A binder for this site on UPF0102 protein TW312, from Tropheryma whipplei, faces a mixed chemical problem. The surface spans helices and strands, with hydrophobic side chains lying among acidic and basic ones. An antibody must cover the nonpolar patches while finding partners for the polar groups it removes from water.

Target sequence: MTHDVSKYALGRIAEDKACNYLSVNGYIVLDRNWYCRFGELDIIARKNGVIVAVEVKGGKRNADYPICNITVKKLSKLTFLLKAWLHENKLNEFCIDLRIDAVSVTFIPELQIRHFVGIL

Starting antibody Fv: VH: QVQLQQSGPRLVRPSQTLSLTCAISGDLISSGGLSWSWIRQSPSRGLEWLGRTRIGSRITNDYAVSVKSRITVNPDTSRNQFTLQLNSVTPEDTALYYCARSSIAEPAFAIWGQGTLVTVSS VL: QSALTQPASVSGSPGQSITISCTGTSSDVGTGLVVSWYQQHPDKAPKVLLYENTKRASGVSSRFSGSKSGNTASLTISGLQAEDQADYHCSSIILSRYTVFGGGTKLTVL

A model of the two together, with the target as the first chain:
Amino acid sequence: MTHDVSKYALGRIAEDKACNYLSVNGYIVLDRNWYCRFGELDIIARKNGVIVAVEVKGGKRNADYPICNITVKKLSKLTFLLKAWLHENKLNEFCIDLRIDAVSVTFIPELQIRHFVGIL
Amino acid sequence: QVQLQQSGPRLVRPSQTLSLTCAISGDLISSGGLSWSWIRQSPSRGLEWLGRTRIGSRITNDYAVSVKSRITVNPDTSRNQFTLQLNSVTPEDTALYYCARSSIAEPAFAIWGQGTLVTVSS
Amino acid sequence: QSALTQPASVSGSPGQSITISCTGTSSDVGTGLVVSWYQQHPDKAPKVLLYENTKRASGVSSRFSGSKSGNTASLTISGLQAEDQADYHCSSIILSRYTVFGGGTKLTVL
């Protein structure tokens, strides 16, 4: 076993948990693991006419608190990528409100999912 | 008006590859926001989604776990069509095969091909 | 067993309302169920009726309506007519990657 394999598996499981959480909370998941030459988006979802890019942070332990490292520069990049995704899917950004969220998923001592709405 | 026209052999021997084609008219396979699927139907298993291809900045394919090791779905932008290849078939792959289109705006199969009954037998 | 469970058959008389259920049966489906409904007459391809639990596809009669409660989605057909006799299928997308279908429900109009 390597760190990369364990980290990849944890990240994939965290993303699946985030998708499930969003669906239970009334979001329609539109896309996952989208990428283009400029970067990538983890989850893209819709609720109440708002299209949201959701950045997923997985951590092993709840005390790791993995969301603390999202910067203003990262938020700007995610916003740009979300607009690129809309363009690729022929969705009119002038008629659609956009938002960036984060979801953290940690597993020990128990599964904990935290949703941070609108982390502009 | 968008139409899906299927073609391919109706009889395939066990262990061979089942190959079907779905030709698209009235739209482009490369149009944004569209996904193209193969779905089959048999009396014993009902409707069974097999796989999907989507063309965006890259080609994205998703396959049902039950057939993932044997299936390939390939888009062909020059011919405006997509194909199903299912390797190593057995009589349990005998079914009525459909191609279908879905979209991000209406995430359901709104447009279907006419269906192709494929029999796998010696 | 399908990840989506439907009753094998339902019946009703003309003019009545009937409801067909579609229940997620595995942890992968969960309570965030998002369902599409299809009508299929013999020897025909399925025809979409509803998507995203409640939204009617273009040209579909308002006699068809949908709802969802927990991990169960429902298709209701009001004012039952003879031509409604058909097979009905639900489907959902699991983890935004895999489409699954229910086992189907045969509706008989008495």

All structures and binding outcomes here are inferred by computation rather than measured. Binder residues are marked VH or VL, and unmarked residues belong to the target. Numbering is sequential along each chain. Each design is compared with the parent sequence, meaning the best one so far.

## Design 1: VH 32 and 57, VL 97

Aspartate in place of VH Gly32, methionine in place of VH Ser57 and glutamine in place of VL Arg97 give a design that ranks far lower. In the parent sequence, VH Ser57 hydrogen-bonds to Glu88 and the Tyr35 backbone, and VL Arg97 to Asn33. Losing the serine hydroxyl may be costly, but the new complex cannot be modelled reliably, and no single mutation can be blamed.

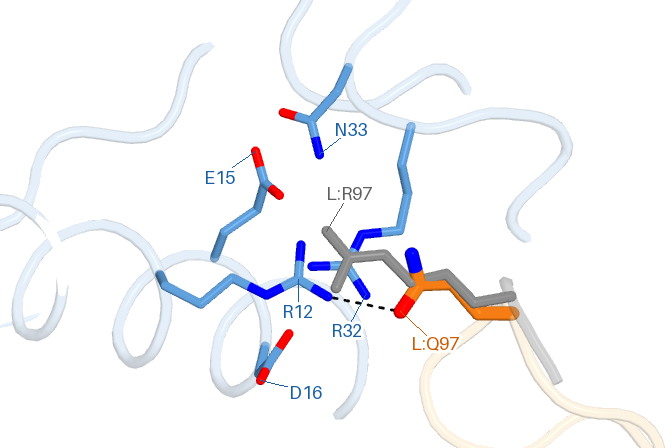
Glutamine (orange) in place of VL Arg97 (gray), with target residues including Arg32 and Asn33 in blue. Each close-up shows one of several predicted models, with close polar atoms joined by dashes; only those that persist from model to model count as bonds in the text.

## Design 2: VL 31

With glycine in place of VL Thr31, the rank is essentially unchanged. Threonine only grazes Val24, as glycine does Ser23, so there seems little to lose. A new backbone hydrogen bond between VL Gly32 and Ser23 brings no net advantage, and the parent sequence stays.

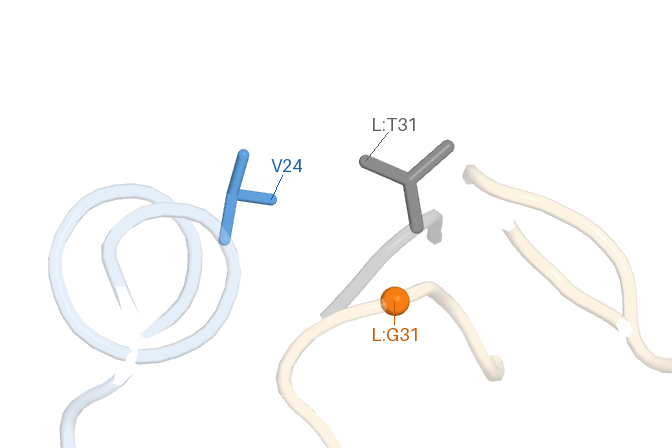
Glycine in place of VL Thr31, near Val24.

## Design 3: VL 96

Glycine in place of VL Ser96 makes the design more likely to bind, by the model. Serine in this CDR-L3 position rests against Val29 and Arg32, whereas glycine only skims them and Cys19. Reduced contact does not explain the gain, though glycine may let the loop adopt a less strained backbone. The mutation is carried forward.

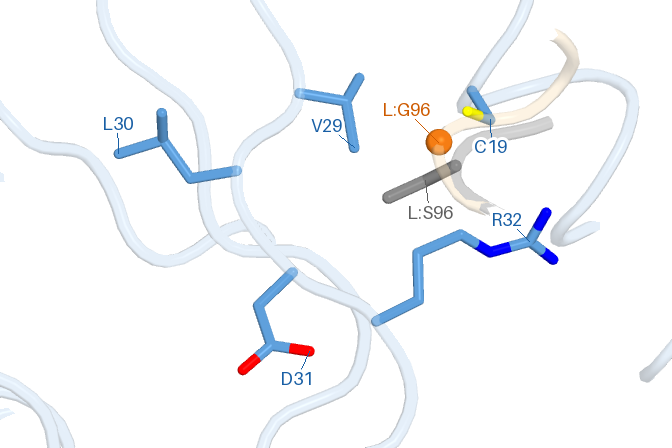
Glycine in place of VL Ser96, near Cys19, Val29 and Arg32.

## Design 4: VH 58, VL 95 and 97

This design has valine in place of VH Arg58, glutamine in place of VL Leu95 and threonine in place of VL Arg97. It is inferior by the score and is dropped. VL Gln95 adds a side-chain hydrogen bond to Arg32, and VL Thr97 removes a positive charge near Arg12 and Arg32. However, hydrogen bonds from VL 97 to Asn33 and from VH 58 to the Tyr35 backbone disappear, perhaps outweighing those gains.

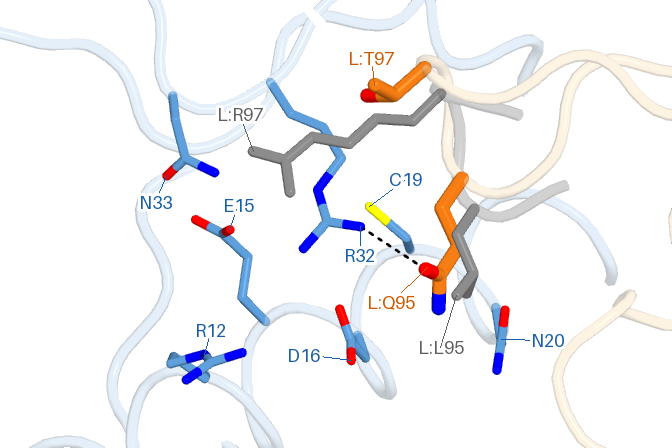
Glutamine in place of VL Leu95 and threonine in place of VL Arg97, near Asp16, Arg32 and Asn33.

## Design 5: VL 32

Histidine in place of VL Gly32 ranks level with the parent sequence and is not kept. Glycine brushes Ser23 and Val24, while the imidazole ring lies against Val24 and Gly26. Added contact alone need not improve a design.

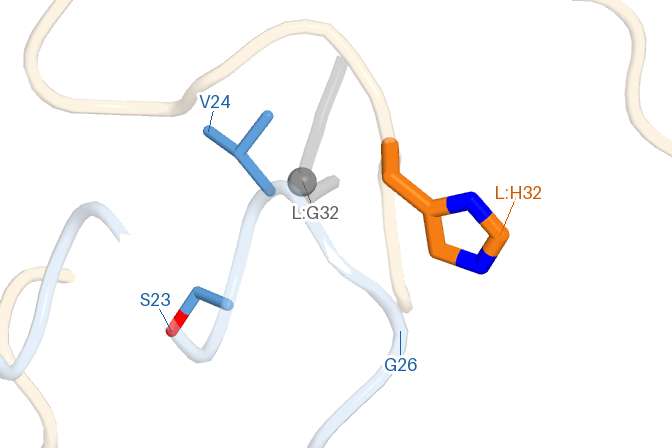
Histidine in place of VL Gly32, near Ser23, Val24 and Gly26.

## Design 6: VL 28

Serine in place of VL Asp28 makes no appreciable difference, so the parent sequence stands. The aspartate's faint contact with Asn20 vanishes, and neighbouring VL Ser27 hydrogen-bonds to Asn20 instead. The negative charge appears dispensable.

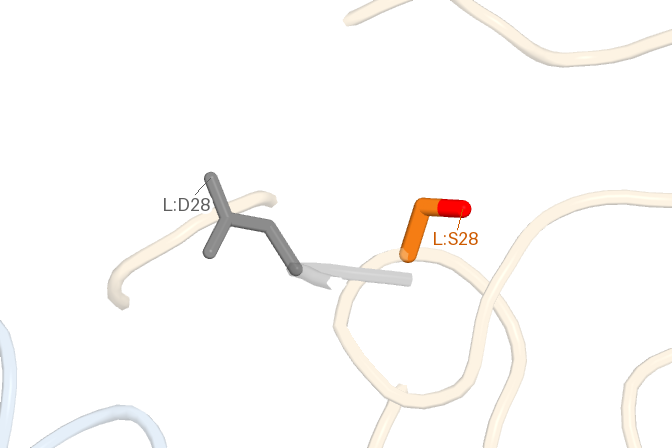
Serine in place of VL Asp28, with the old binder overlaid on the new pose and no target residue close enough to draw.

## Design 7: VH 107, VL 31 and 34

Combining arginine in place of VH Pro107, lysine in place of VL Thr31 and isoleucine in place of VL Val34 gives a design that ranks higher. Proline has no lasting target contact, but arginine reaches from CDR-H3 to lie on Ile28 and hydrogen-bond to the Val29 backbone. VL Lys31 meets Val24 more closely than threonine does, while VL 34 loses its contact with Ile28 in this model. This comparison cannot divide the credit, and all three mutations enter the parent sequence.

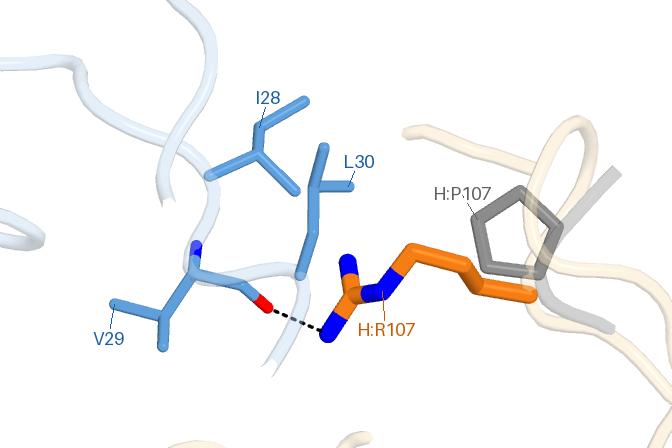
Arginine in place of VH Pro107, near Ile28, Val29 and Leu30.

## Design 8: VH 33 and 104, VL 28

With glutamine in place of VH Gly33, serine in place of VH Ile104 and tyrosine in place of VL Asp28, the design is far less likely to bind, by the model. VH Ile104 covers Leu30, Trp85 and Asn89, whereas serine offers only a hydrogen bond to Asn89. VH Ser57 also loses its hydrogen bonds to Glu88. New packing, by VH Gln33 against Asn89 and Lys90 and by VL Tyr28 against Asn20, does not compensate. Uncovering the hydrophobic patch is a plausible cause, though it is not tested alone. None of these mutations is kept.

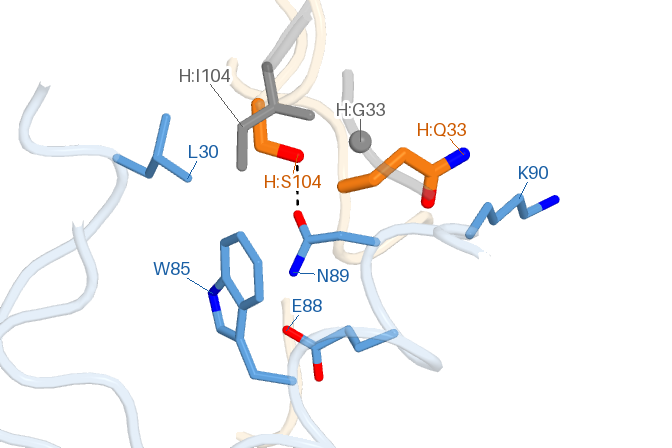
Serine in place of VH Ile104 and glutamine in place of VH Gly33, near Leu30, Trp85, Asn89 and Lys90.

## Design 9: VL 28

Glutamate in place of VL Asp28 leaves the rank about where it is. The longer acid, like the shorter one, scarcely reaches Asn20, which suggests a position at the rim of the interface. Aspartate stays.

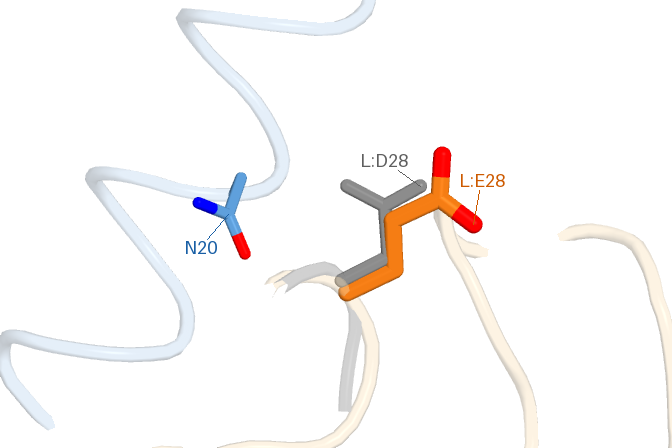
Glutamate in place of VL Asp28, near Asn20.

## Design 10: VH 105

Leucine in place of VH Ala105 is slightly superior by the score. Alanine makes only glancing contact with Arg46. Leucine settles against Leu91, and its backbone hydrogen-bonds to Arg46. The larger aliphatic side chain probably extends the nonpolar contact of CDR-H3, and it joins the parent sequence.

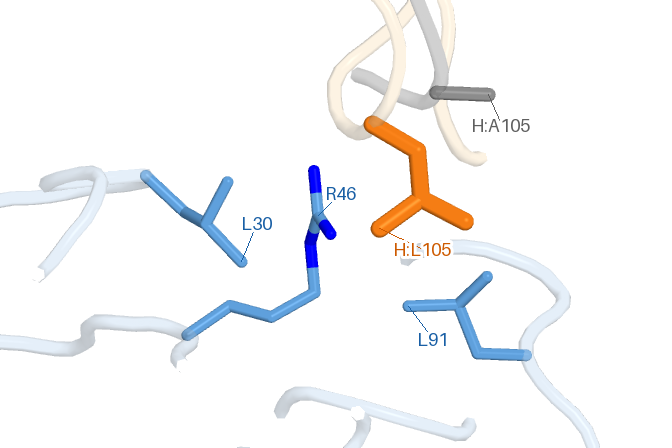
Leucine in place of VH Ala105, near Leu30, Arg46 and Leu91.

## Design 11: VH 107

A design with glutamine in place of VH Arg107 ranks about the same. Arginine lies against Ile28 in the current parent sequence, while glutamine hydrogen-bonds to the Val29 backbone. Either engages this strand, so positive charge seems unnecessary. Arginine is retained.

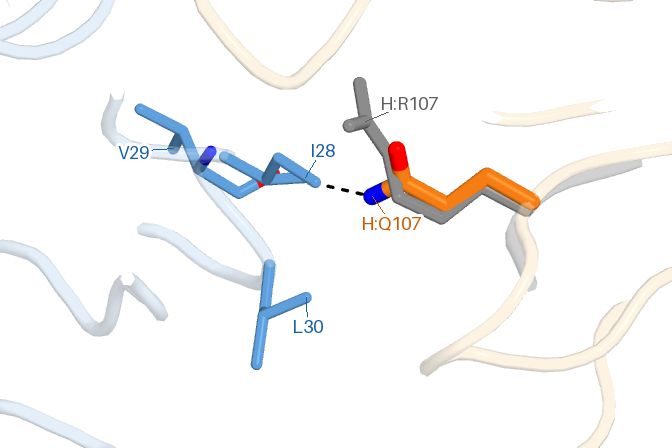
Glutamine in place of VH Arg107, near Ile28, Val29 and Leu30.

## Design 12: VH 58

Glutamine in place of VH Arg58 is comparable by the score and is not adopted. The hydrogen bond to the Asn33 backbone goes, but packing against Tyr35 survives. That bond appears to contribute little, perhaps because water can satisfy the same groups.

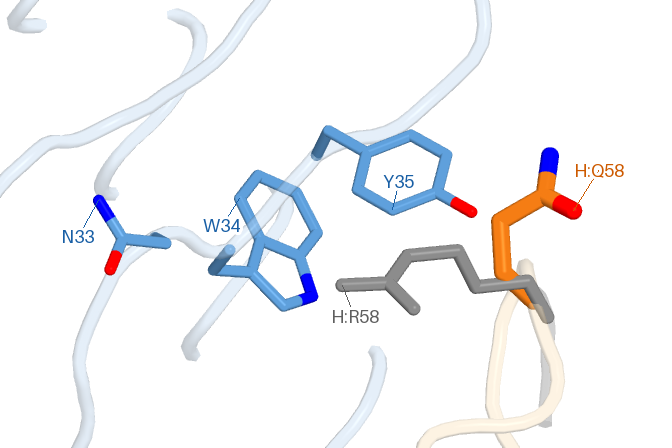
Glutamine in place of VH Arg58, near Asn33, Trp34 and Tyr35.

## Design 13: VL 31

Putting serine in place of VL Lys31 hardly moves the rank, and lysine remains. Both residues only brush Val24 here. Together with Design 2, this suggests a tolerant position and makes lysine an unlikely source of the gain in Design 7.

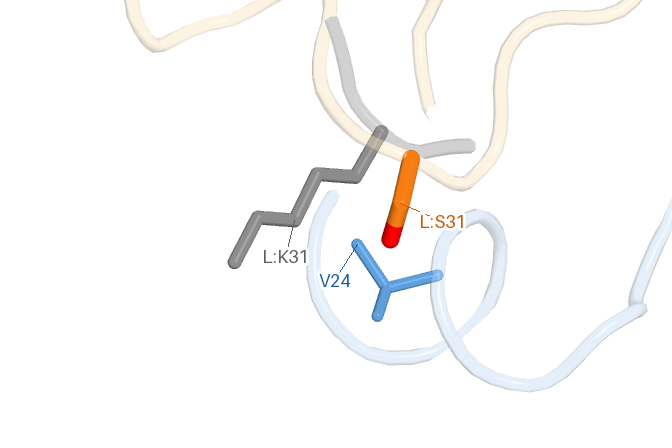
Serine in place of VL Lys31, near Val24.

## Design 14: VL 32

Valine in place of VL Gly32 ranks worse and is set aside. Glycine's light contact with Ser23 and Val24 is lost, and valine finds no stable partner. Instead VL Leu33 meets those residues, and VL Asp28 forms a salt bridge with Lys17. Since histidine is tolerated here, size alone is a poor explanation. Valine's branching next to the backbone may distort CDR-L1.

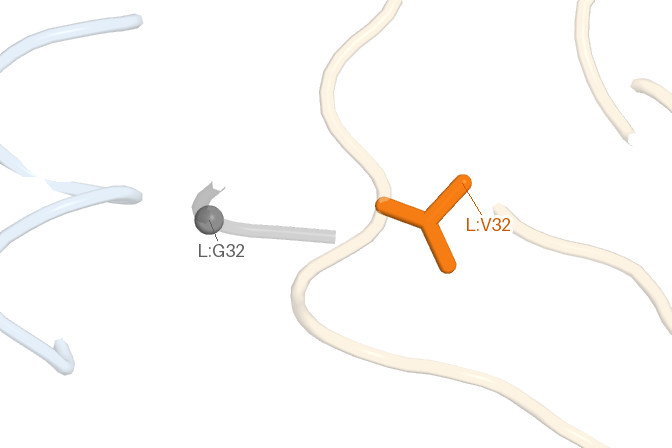
Valine in place of VL Gly32, with the old binder overlaid on the new pose and no target residue within drawing range.

## Design 15: VH 33 and 56, VL 34

Histidine in place of VH Gly33, asparagine in place of VH Gly56 and valine in place of VL Ile34 leave the design about as likely to bind, by the model. Where the glycines hardly reach the target, histidine lies against Asn89, and asparagine hydrogen-bonds to Glu88 and the Tyr35 backbone. Meanwhile VH Ser57 loses its bonds to Glu88, and valine weakens the Ile28 contact that VL Ile34 makes in the current parent sequence. Gains and losses may cancel, and nothing is carried forward.

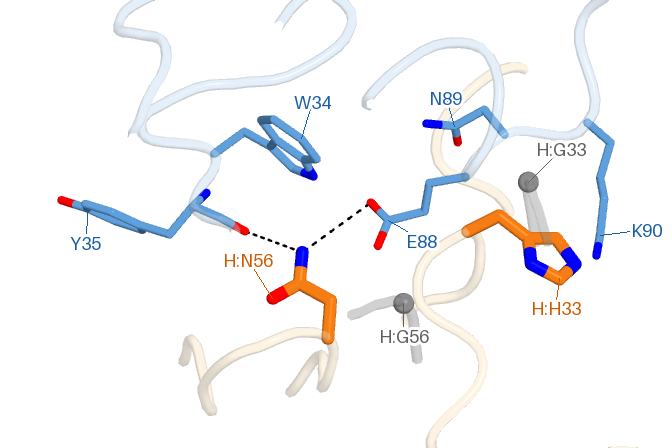
Histidine in place of VH Gly33 and asparagine in place of VH Gly56, near Tyr35, Glu88 and Asn89.

## Design 16: VH 107

With proline in place of VH Arg107, the design ranks lower, so arginine stays. Packing against Ile28 disappears, and proline makes no consistent contact of its own. This reversal isolates one mutation from Design 7 and supports its share in that gain. Proline probably lacks the reach or flexibility that arginine and glutamine both offer.

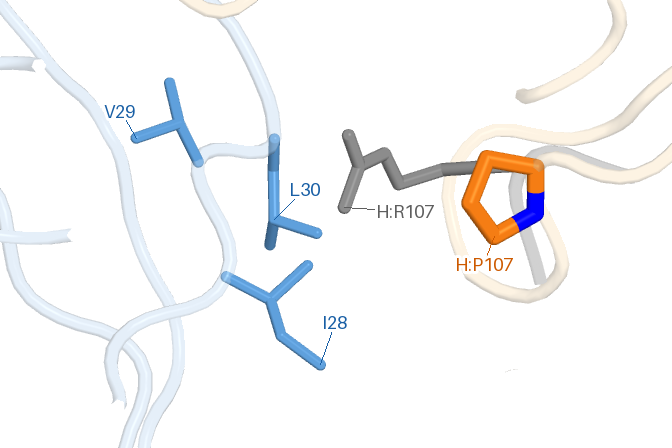
Proline in place of VH Arg107, near Ile28, Val29 and Leu30.

## What the site asks of a binder

Design 10 is the best overall and ranks far higher than the start, with a confidently predicted interface. It carries VH Leu105, VH Arg107, VL Lys31, VL Ile34 and VL Gly96.

Final sequence: VH: QVQLQQSGPRLVRPSQTLSLTCAISGDLISSGGLSWSWIRQSPSRGLEWLGRTRIGSRITNDYAVSVKSRITVNPDTSRNQFTLQLNSVTPEDTALYYCARSSILERAFAIWGQGTLVTVSS VL: QSALTQPASVSGSPGQSITISCTGTSSDVGKGLIVSWYQQHPDKAPKVLLYENTKRASGVSSRFSGSKSGNTASLTISGLQAEDQADYHCSSIILGRYTVFGGGTKLTVL

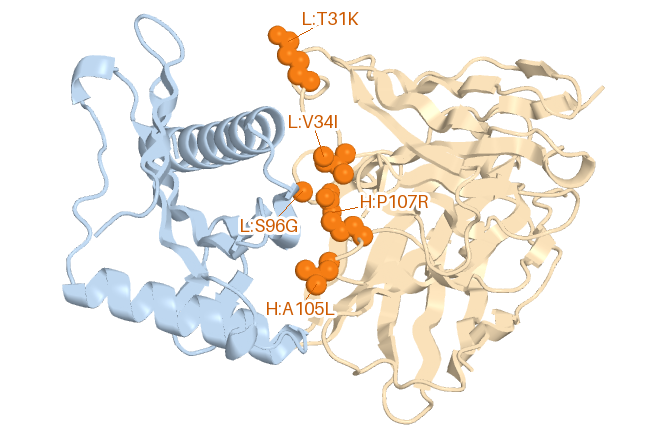
The whole final complex, with the target pale blue, the binder pale orange and side chains that differ from the start as orange spheres.

The predictions favor a CDR-H3 with substantial aliphatic side chains: VH Ile104 over Leu30 and Trp85 and, more modestly, VH Leu105 against Leu91. At VH 107 they favor a long, flexible residue, arginine or glutamine, that reaches the strand at Ile28 and Val29. In CDR-L3, glycine is preferred to serine at VL 96.

Polar contacts complete the modelled interface. VH Arg54 pairs with Asp31 and VL Glu52 with Arg46, although neither binder residue is varied. VH Ser57 hydrogen-bonds to Glu88, VL Arg97 to Asn33, and the VL Leu95 backbone to Arg32. These three are changed only in combinations that rank lower, so keeping them is prudent, but their individual worth is uncertain.

VL 28 and VL 31 tolerate the single mutations tried, and VH 58 accepts glutamine. The predictions argue against proline at VH 107, valine at VL 32 and, less certainly, a small polar residue at VH 104.